The target is CoA pyrophosphatase from Cellvibrio.

Target sequence: MDSRARAAVILLLSRGDSPALLFTKRALHLRRHPGEVCFPGGMHEPQDLNLLATALREMEEEIGLPPDQVTVLGRLPDFHTRAGTEVASFVASMDASYPLVPCLSELDSVFWVPLALFENGLKVRVDHFEKGNHTYQIPVYHYQGYEIWGFTAAVTERFLKVVQQANLPK

Starting minibinder sequence: MDKYEAKINLALYMPIGESYEEFKKLAIEDLKNKGLPITEEEFDKLAIEYAESKSKNGEDLTEENKENARAAFLMFLEEKVRKR

In silico complex, binder last:
């Protein structure tokens, strides 16, 4: 295993009977991924004990949400960015009324997408991506002028399967 | 942790099949066949208890780890029911 950088993101799910998922939109002036919709998160740094610590540190820096305000529920299978960065994706719950403080030097905006809406009309297309012997189909979602695509959309799709398993008795 | 959060935790960490409700149904039937009947409410309470004990890890999950977690949960469930 080489010394490739690793990253972590956190999927923040609001508590209650109408749960929603929190996204950020990166500021347009940033050198990497300007204007791209992401989950809170960032690159591992030496002071981080583990990748969960990375996600929680970046969460607090980016949206002002302290780690003691979330309940960590678990981790999705790891994903790799197109550049090959390994990304751990954690899932946590929070109170949607907690007063967030977005870091406006790094973020254009922070927004919630109700989970119920992913069932109806948000997916506008499916992008196809080939790597090695595998073909990947990644959804693209549109919500109120935001575009959710690439890594963020792939992680979202995987999380929606977990939501289905947790919520869908027959 | 509430019931919804526990269901998400279990779905993240173990192979529960198509849904939590199907997993619960099969687990309750298995316990009944062992002479250890429980109600759905009792199952849900134990699932919350288990999820709260396991909710804080940042561990990478392999398929083997998930199968071990499933077995551990089922063993936890049986032990609790035998001792009630």
């Amino acid at each position: 295993m080489d010394s490739r950088a690793r990253a972590a993101v956190i999927l923040l799910l609001s508590r209650g009977d109408s749960p929603a998922l929190l996204f950020t939109k990166r500021a347009l002036h940033l050198r990497r991924h300007p204007g791209e919709v992401c989950f809170p998160g960032g690159m591992h740094e030496p002071q981080d004990l583990n990748l969960l610590a990375t996600a929680l540190r970046e969460m607090e820096e980016e949206i002002g949400l302290p780690p003691d305000q979330v309940t960590v529920l678990g981790r999705l299978p790891d994903f790799h960015t197109r550049a090959g960065t390994e990304v751990a994706s954690f899932v946590a719950s929070m109170d949607a009324s907690y007063p967030l403080v977005p870091c406006l030097s790094e973020l254009d905006s922070v927004f919630w997408v109700p989970l119920a809406l992913f069932e109806n009309g948000l997916k506008v297309r499916v992008d196809h991506f080939e790597k090695g012997n595998h073909t990947y189909q990644i959804p693209v979602y549109h919500y109120q002028g935001y575009e959710i695509w690439g890594f963020t959309a792939a992680v979202t799709e995987r999380f929606l399967k977990v939501v289905q398993q947790a919520n869908l008795p027959k | 942790m509430d019931k919804y959060e526990a269901k998400i935790n279990l779905a993240l960490y173990m192979p529960i099949g198509e849904s939590y409700e199907e997993f619960k149904k099969l687990a309750i039937e298995d316990l009944k066949n062992k002479g250890l009947p429980i109600t759905e409410e009792e199952f849900d309470k134990l699932a919350i208890e288990y999820a709260e004990s396991k909710s804080k890890n940042g561990e990478d999950l392999t398929e083997e780890n998930k199968e071990n977690a499933r077995a551990a949960f089922l063993m936890f469930l049986e032990e609790k029911v035998r001792k009630r």

All structures and binding effects described here are computed predictions, and none has been measured.

What does Asn57Tyr do in a binder loop?

Prediction: Binding is essentially unchanged. Asn57 has no lasting contact with the target, and the larger tyrosine only grazes the target's Val72, apparently too little to matter. The starting design remains the parent sequence, on which the next trial builds.

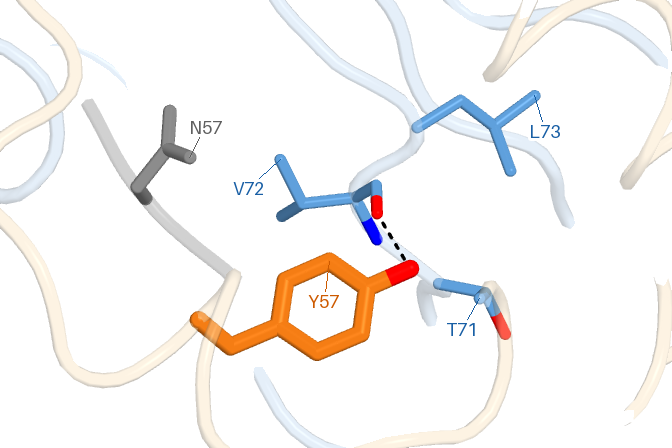
Asn57Tyr beside target Thr71, Val72 and Leu73, with the old side chain gray, the new one orange and target residues blue. Each close-up shows one of several predicted models, with close polar atoms joined by dashes; some don't hold up in repeat predictions, and the text doesn't count them.

How does Tyr13Met fare in the binder's first helix?

Prediction: The calculation has no clear preference. Tyr13 rests against target Gly74, whereas methionine finds no stable partner. That ring contact therefore seems dispensable, and the parent sequence stays as it is.

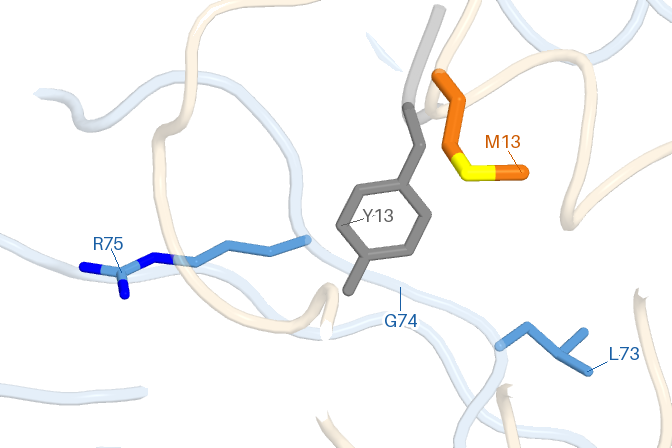
Tyr13Met with target Leu73, Gly74 and Arg75.

What follows from Leu26Ile/Ser55Lys/Gly58Val/Asp60Gln, spread over the second and third helices and a loop?

Prediction: The variant is predicted to bind much better. Val58 keeps the glycine's backbone hydrogen bond to target Arg75 and adds nonpolar contact with target Leu52 and Phe90. Asp60 sits near the target's similarly negative Asp78, while neutral Gln60 lies against both Asp78 and Arg75. Lys55 only brushes the target, and position 26 stays off the interface. Added packing and relief of repulsion are plausible causes, though no substitution is tested alone. All four enter the parent sequence.

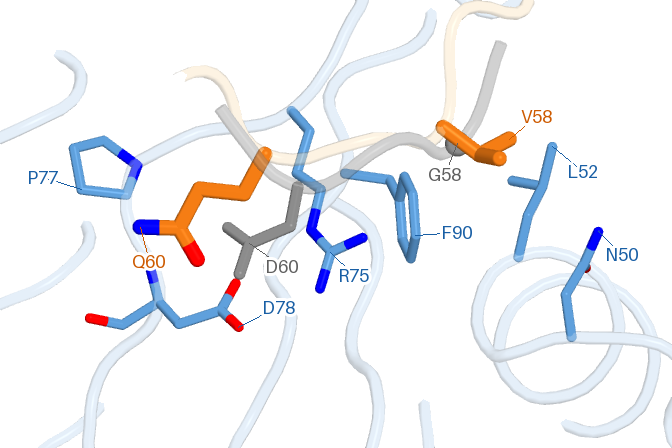
Gly58Val and Asp60Gln with target Leu52, Arg75, Asp78 and Phe90.

What is the effect of Leu12Thr, in the first helix?

Prediction: Binding is computed to be far weaker. Leu12 reaches into a largely hydrophobic patch formed by target Gly74, Leu76, Val91 and Val162. Shorter, more polar threonine retains only Gly74 and probably leaves the patch underfilled. The backbone hydrogen bond from binder Gly17 to target Gln165 also disappears. Leucine stays.

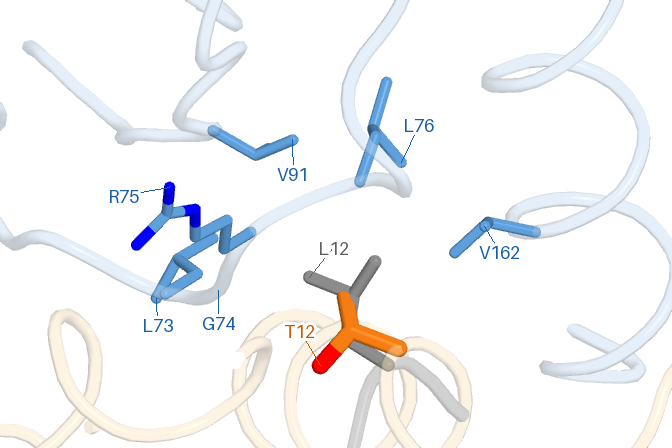
Leu12Thr with target Gly74, Leu76, Val91 and Val162.

How does the binder respond to Asn9Asp/Ser19Thr/Lys55Phe/Gln60Met?

Prediction: This combination is strongly disfavored by the calculation. In the first helix, Asn9 hydrogen-bonds to the backbone of target Leu73. Aspartate, which cannot donate such a bond, hardly touches that residue. Phe55 and Met60 have no settled contacts, so the packing on target Arg75 and Asp78 is lost, and the binder's Gly17 bond goes too. Thr19 sits closer against target Gln165 and Asn167, but the blame cannot be divided among the four. None is kept.

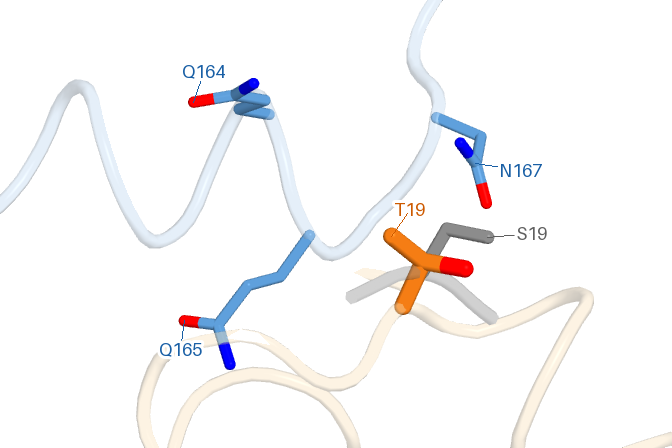
Ser19Thr with target Gln164, Gln165 and Asn167.

What happens with Ile8Thr/Ala11Gly/Ser19Ala/Glu21Lys, in and around the first two helices?

Prediction: The result is a far poorer predicted binder. The model cannot place it reliably on the target, so its new contacts are unknown. In the parent sequence, Ile8 lies against target Leu73 and Leu168, and Glu21 makes a backbone hydrogen bond to target Asn167. Threonine may weaken the hydrophobic contact and glycine may loosen the helix, but neither idea is isolated here. The set is dropped.

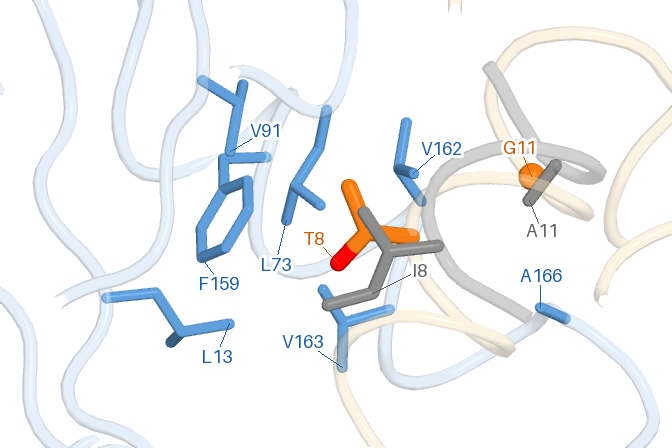
Ile8Thr and Ala11Gly with target Leu73, Phe159, Val162 and Ala166.

How about Ile8Leu on its own?

Prediction: The binder is predicted to bind much more weakly. Leucine touches the same target residues, Leu73 and Leu168, so the local contacts do not explain the drop. Farther away, binder Val58 moves from target Leu52 to Val72 and Gly74 and loses its bond to Arg75. The two isomers branch at different carbons, and that difference may alter how the helix seats. Isoleucine is retained.

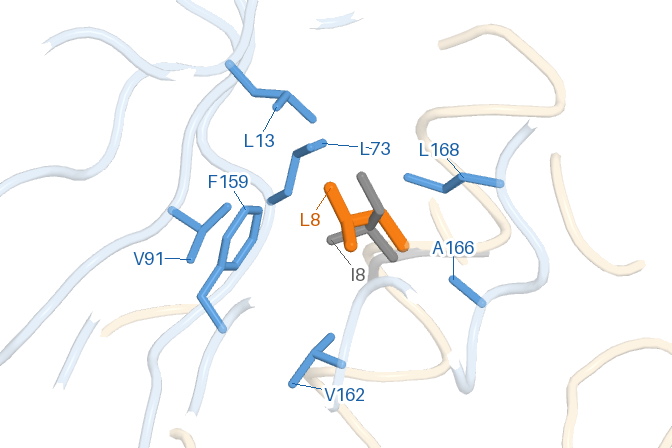
Ile8Leu with target Leu73, Phe159, Val162 and Leu168.

What comes of Tyr4Gln/Ala11Arg/Leu12Gly/Lys56Phe, which mostly alters the first helix?

Prediction: The variant is predicted to bind far worse, and no dependable bound arrangement emerges. It removes the Tyr4 ring that rests on target Leu168 and Pro169, along with the whole Leu12 side chain. Ala11 and Lys56 have only glancing contacts to lose. Given the threonine result, emptying position 12 is a likely contributor, although the other substitutions may share the cost. The parent sequence is unchanged.

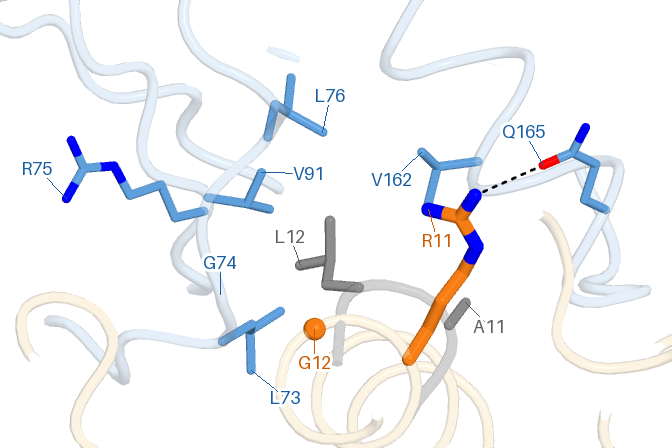
Leu12Gly and Ala11Arg with target Gly74, Leu76, Val91, Val162 and Gln165.

What does a larger side chain, Leu12Phe, do?

Prediction: The calculation strongly disfavors it. Phenylalanine keeps the leucine's partners and also reaches target Leu73 and Arg75. However, binder Ile16 and Gly17 lose their hold on target Gln165, and binder Val58 leaves target Leu52. The ring may be bulky enough to displace neighboring parts of the binder. With both smaller and larger residues faring badly, this site appears to select for size and shape, and Leu12 remains.

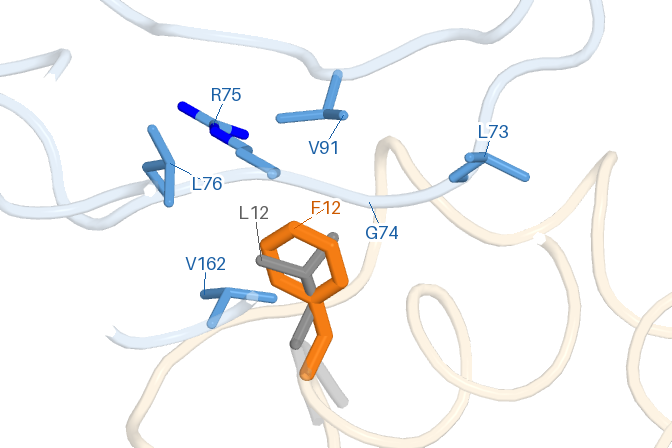
Leu12Phe with target Leu73, Gly74, Arg75, Leu76, Val91 and Val162.

What does Asn9Leu do in the same helix?

Prediction: The binder is predicted to bind more tightly. The hydrogen bond to the backbone of target Leu73 gives way to packing against that residue. Nonpolar contact may be worth more here than a bond that water can also supply. Elsewhere, binder Lys66 is no longer close to the like charge of target Arg158, binder Ser19 settles on target Gln165, and binder Val58 gains target Gly74 while losing its Arg75 bond. Leu9 joins the parent sequence.

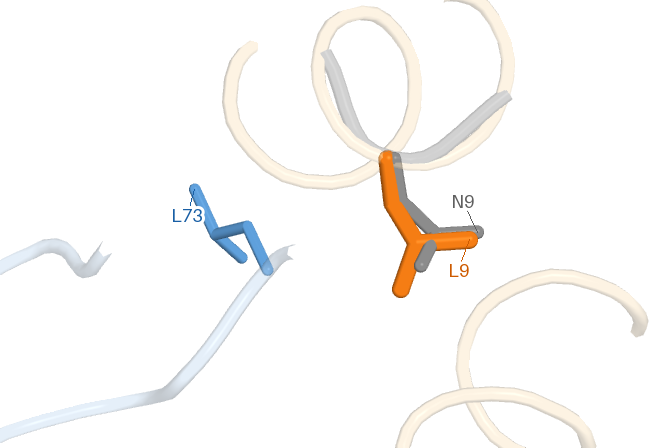
Asn9Leu with target Leu73.

How does Glu18Leu fare in the loop after the first helix?

Prediction: Computed binding is weaker. Glutamate skims target Gln164 and Gln165, and leucine skims only Gln165, so the new hydrophobic side chain finds little to bury itself against. Binder Ser19 gains a hydrogen bond to target Asn167, but binder Gly17 loses its bond to Gln165, suggesting a less favorable loop position. Glu18 stays.

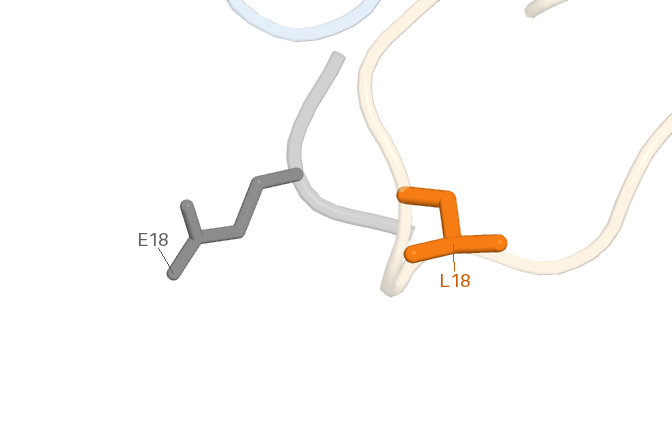
Glu18Leu, with no target residue near enough to be drawn.

And Ser19Tyr, one position along?

Prediction: This is a much poorer predicted binder. The small serine fits against target Gln165, while tyrosine scarcely meets it. The backbone bonds from binder Gly17 to Gln165 and from binder Glu21 to target Asn167 both vanish. The loop probably cannot accommodate the ring while holding its position, and serine is kept.

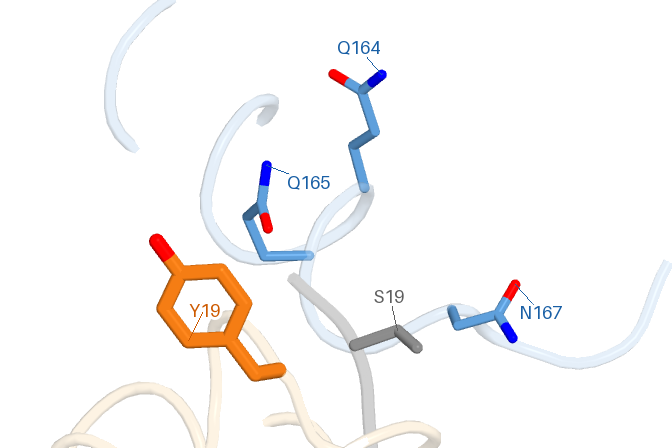
Ser19Tyr with target Gln164, Gln165 and Asn167.

What results from Tyr4Leu/Glu5Ser/Ala11Leu/Glu21Gln, across the first two helices?

Prediction: The combination is favored by the calculation. Where alanine made only slight contact, Leu11 lies along Val162, Gln165 and Ala166 of a target helix. Leu4 meets target Pro19 instead of Leu168 and Pro169. Gln21 exchanges the backbone bond to target Asn167 for packing on Pro169 and Lys170. Ser5 still touches target Leu73 but gives up the glutamate's salt bridge to Arg15 and hydrogen bond to Ser93.

Nearby, binder Ile8 shifts from target Leu168 to Phe159 and Val162, and binder Lys7 bonds to the backbone of target Ala166. Closer packing along the target helix may outweigh the lost polar contacts, though no single substitution can claim the gain. All four pass into the parent sequence.

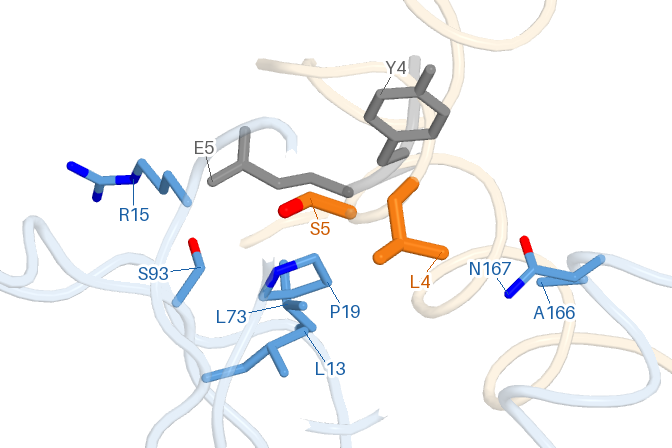
Glu5Ser and Tyr4Leu with target Arg15, Pro19, Leu73 and Ser93.

What does Leu4Phe/Leu11Ala/Val58Phe/Glu59His bring?

Prediction: Binding is expected to be much weaker. Phe4 spreads over a wider area, including target Leu13, Arg15, Ser93 and Leu168. But Ala11 no longer reaches target Val162, Phe58 keeps target Val72 while losing Gly74, and His59 grazes target Asn50 just as glutamate does. Hydrogen bonds from binder Lys7, Gly17 and Ser19 are also lost. Wider contact at one spot apparently does not make up for a poorer fit elsewhere, and the set is discarded.

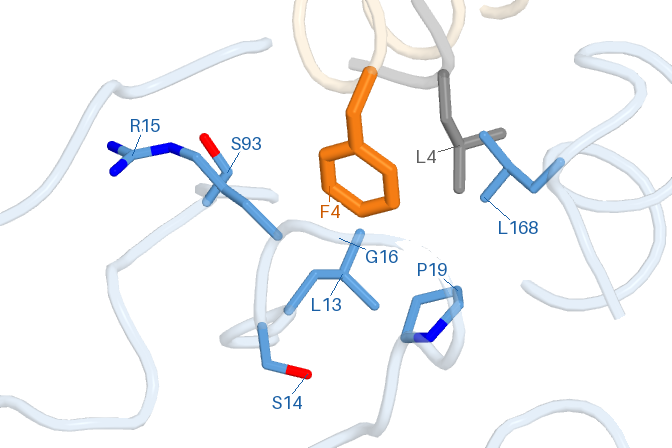
Leu4Phe with target Leu13, Arg15, Pro19, Ser93 and Leu168.

What is the outcome of Ile8Phe/Glu22Ser/Val58Leu/Gln60Ile?

Prediction: The variant is predicted to bind far more weakly, with no trustworthy placement on the target. In the parent sequence, Ile8 nestles among target Leu73, Phe159 and Val162, Val58 and Gln60 rest on the target strand from Val72 to Arg75, and Glu22 merely brushes target Lys170. Crowding by Phe8 would fit the sensitivity already seen at that position, but the cause is unresolved. These substitutions are not adopted.

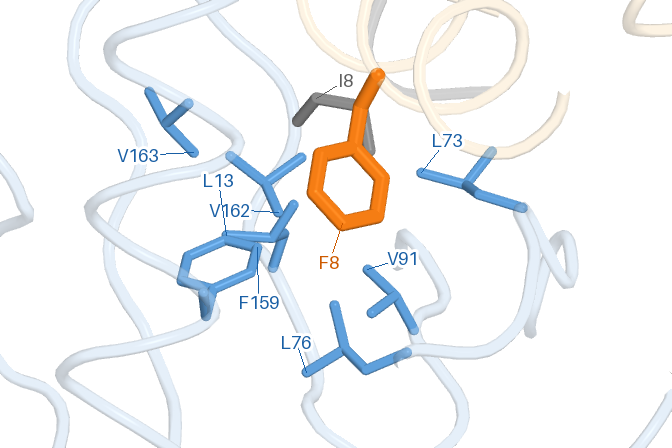
Ile8Phe with target Leu73, Val91, Phe159 and Val162.

The best design overall carries Tyr4Leu/Glu5Ser/Asn9Leu/Ala11Leu/Glu21Gln/Leu26Ile/Ser55Lys/Gly58Val/Asp60Gln. It is predicted to bind much better than the starting design, with a confidently modelled interface.

Final sequence: MDKLSAKILLLLYMPIGESYQEFKKIAIEDLKNKGLPITEEEFDKLAIEYAESKKKNVEQLTEENKENARAAFLMFLEEKVRKR

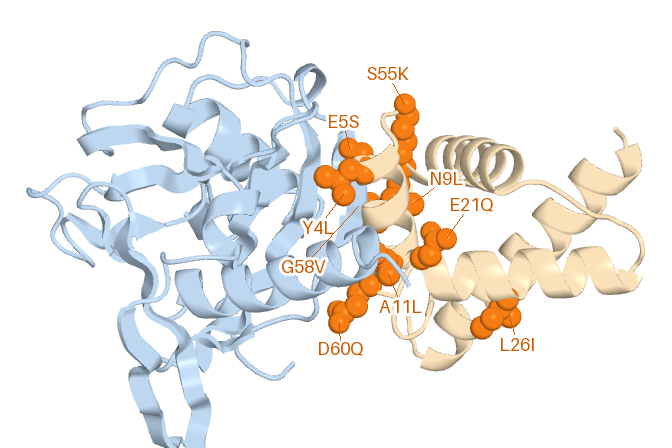
The final complex, with the target pale blue, the binder pale orange and side chains that differ from the start as orange spheres.

For this target, the predictions favor a binder helix that lays aliphatic side chains across target Leu73, Gly74, Val91, Phe159 and Val162. On the binder, that means isoleucine at position 8 and leucine at 9 and 12, each supported by a single-substitution trial. Leucine at 11, Val58 against the target strand and neutral Gln60 beside target Arg75 are favored as members of combinations.

The predictions also favor preserving the binder's backbone hydrogen bonds from Gly17 and Tyr20 to target Gln165, with a small residue such as serine at 19. Every variant seen to lose the Gly17 bond is a poorer predicted binder, whereas the salt bridge to target Arg15 can be given up. The calculations argue against shrinking or enlarging Leu12, reshaping Ile8, and placing leucine at 18 or tyrosine at 19. More tentatively, they discourage a negative charge near target Asp78.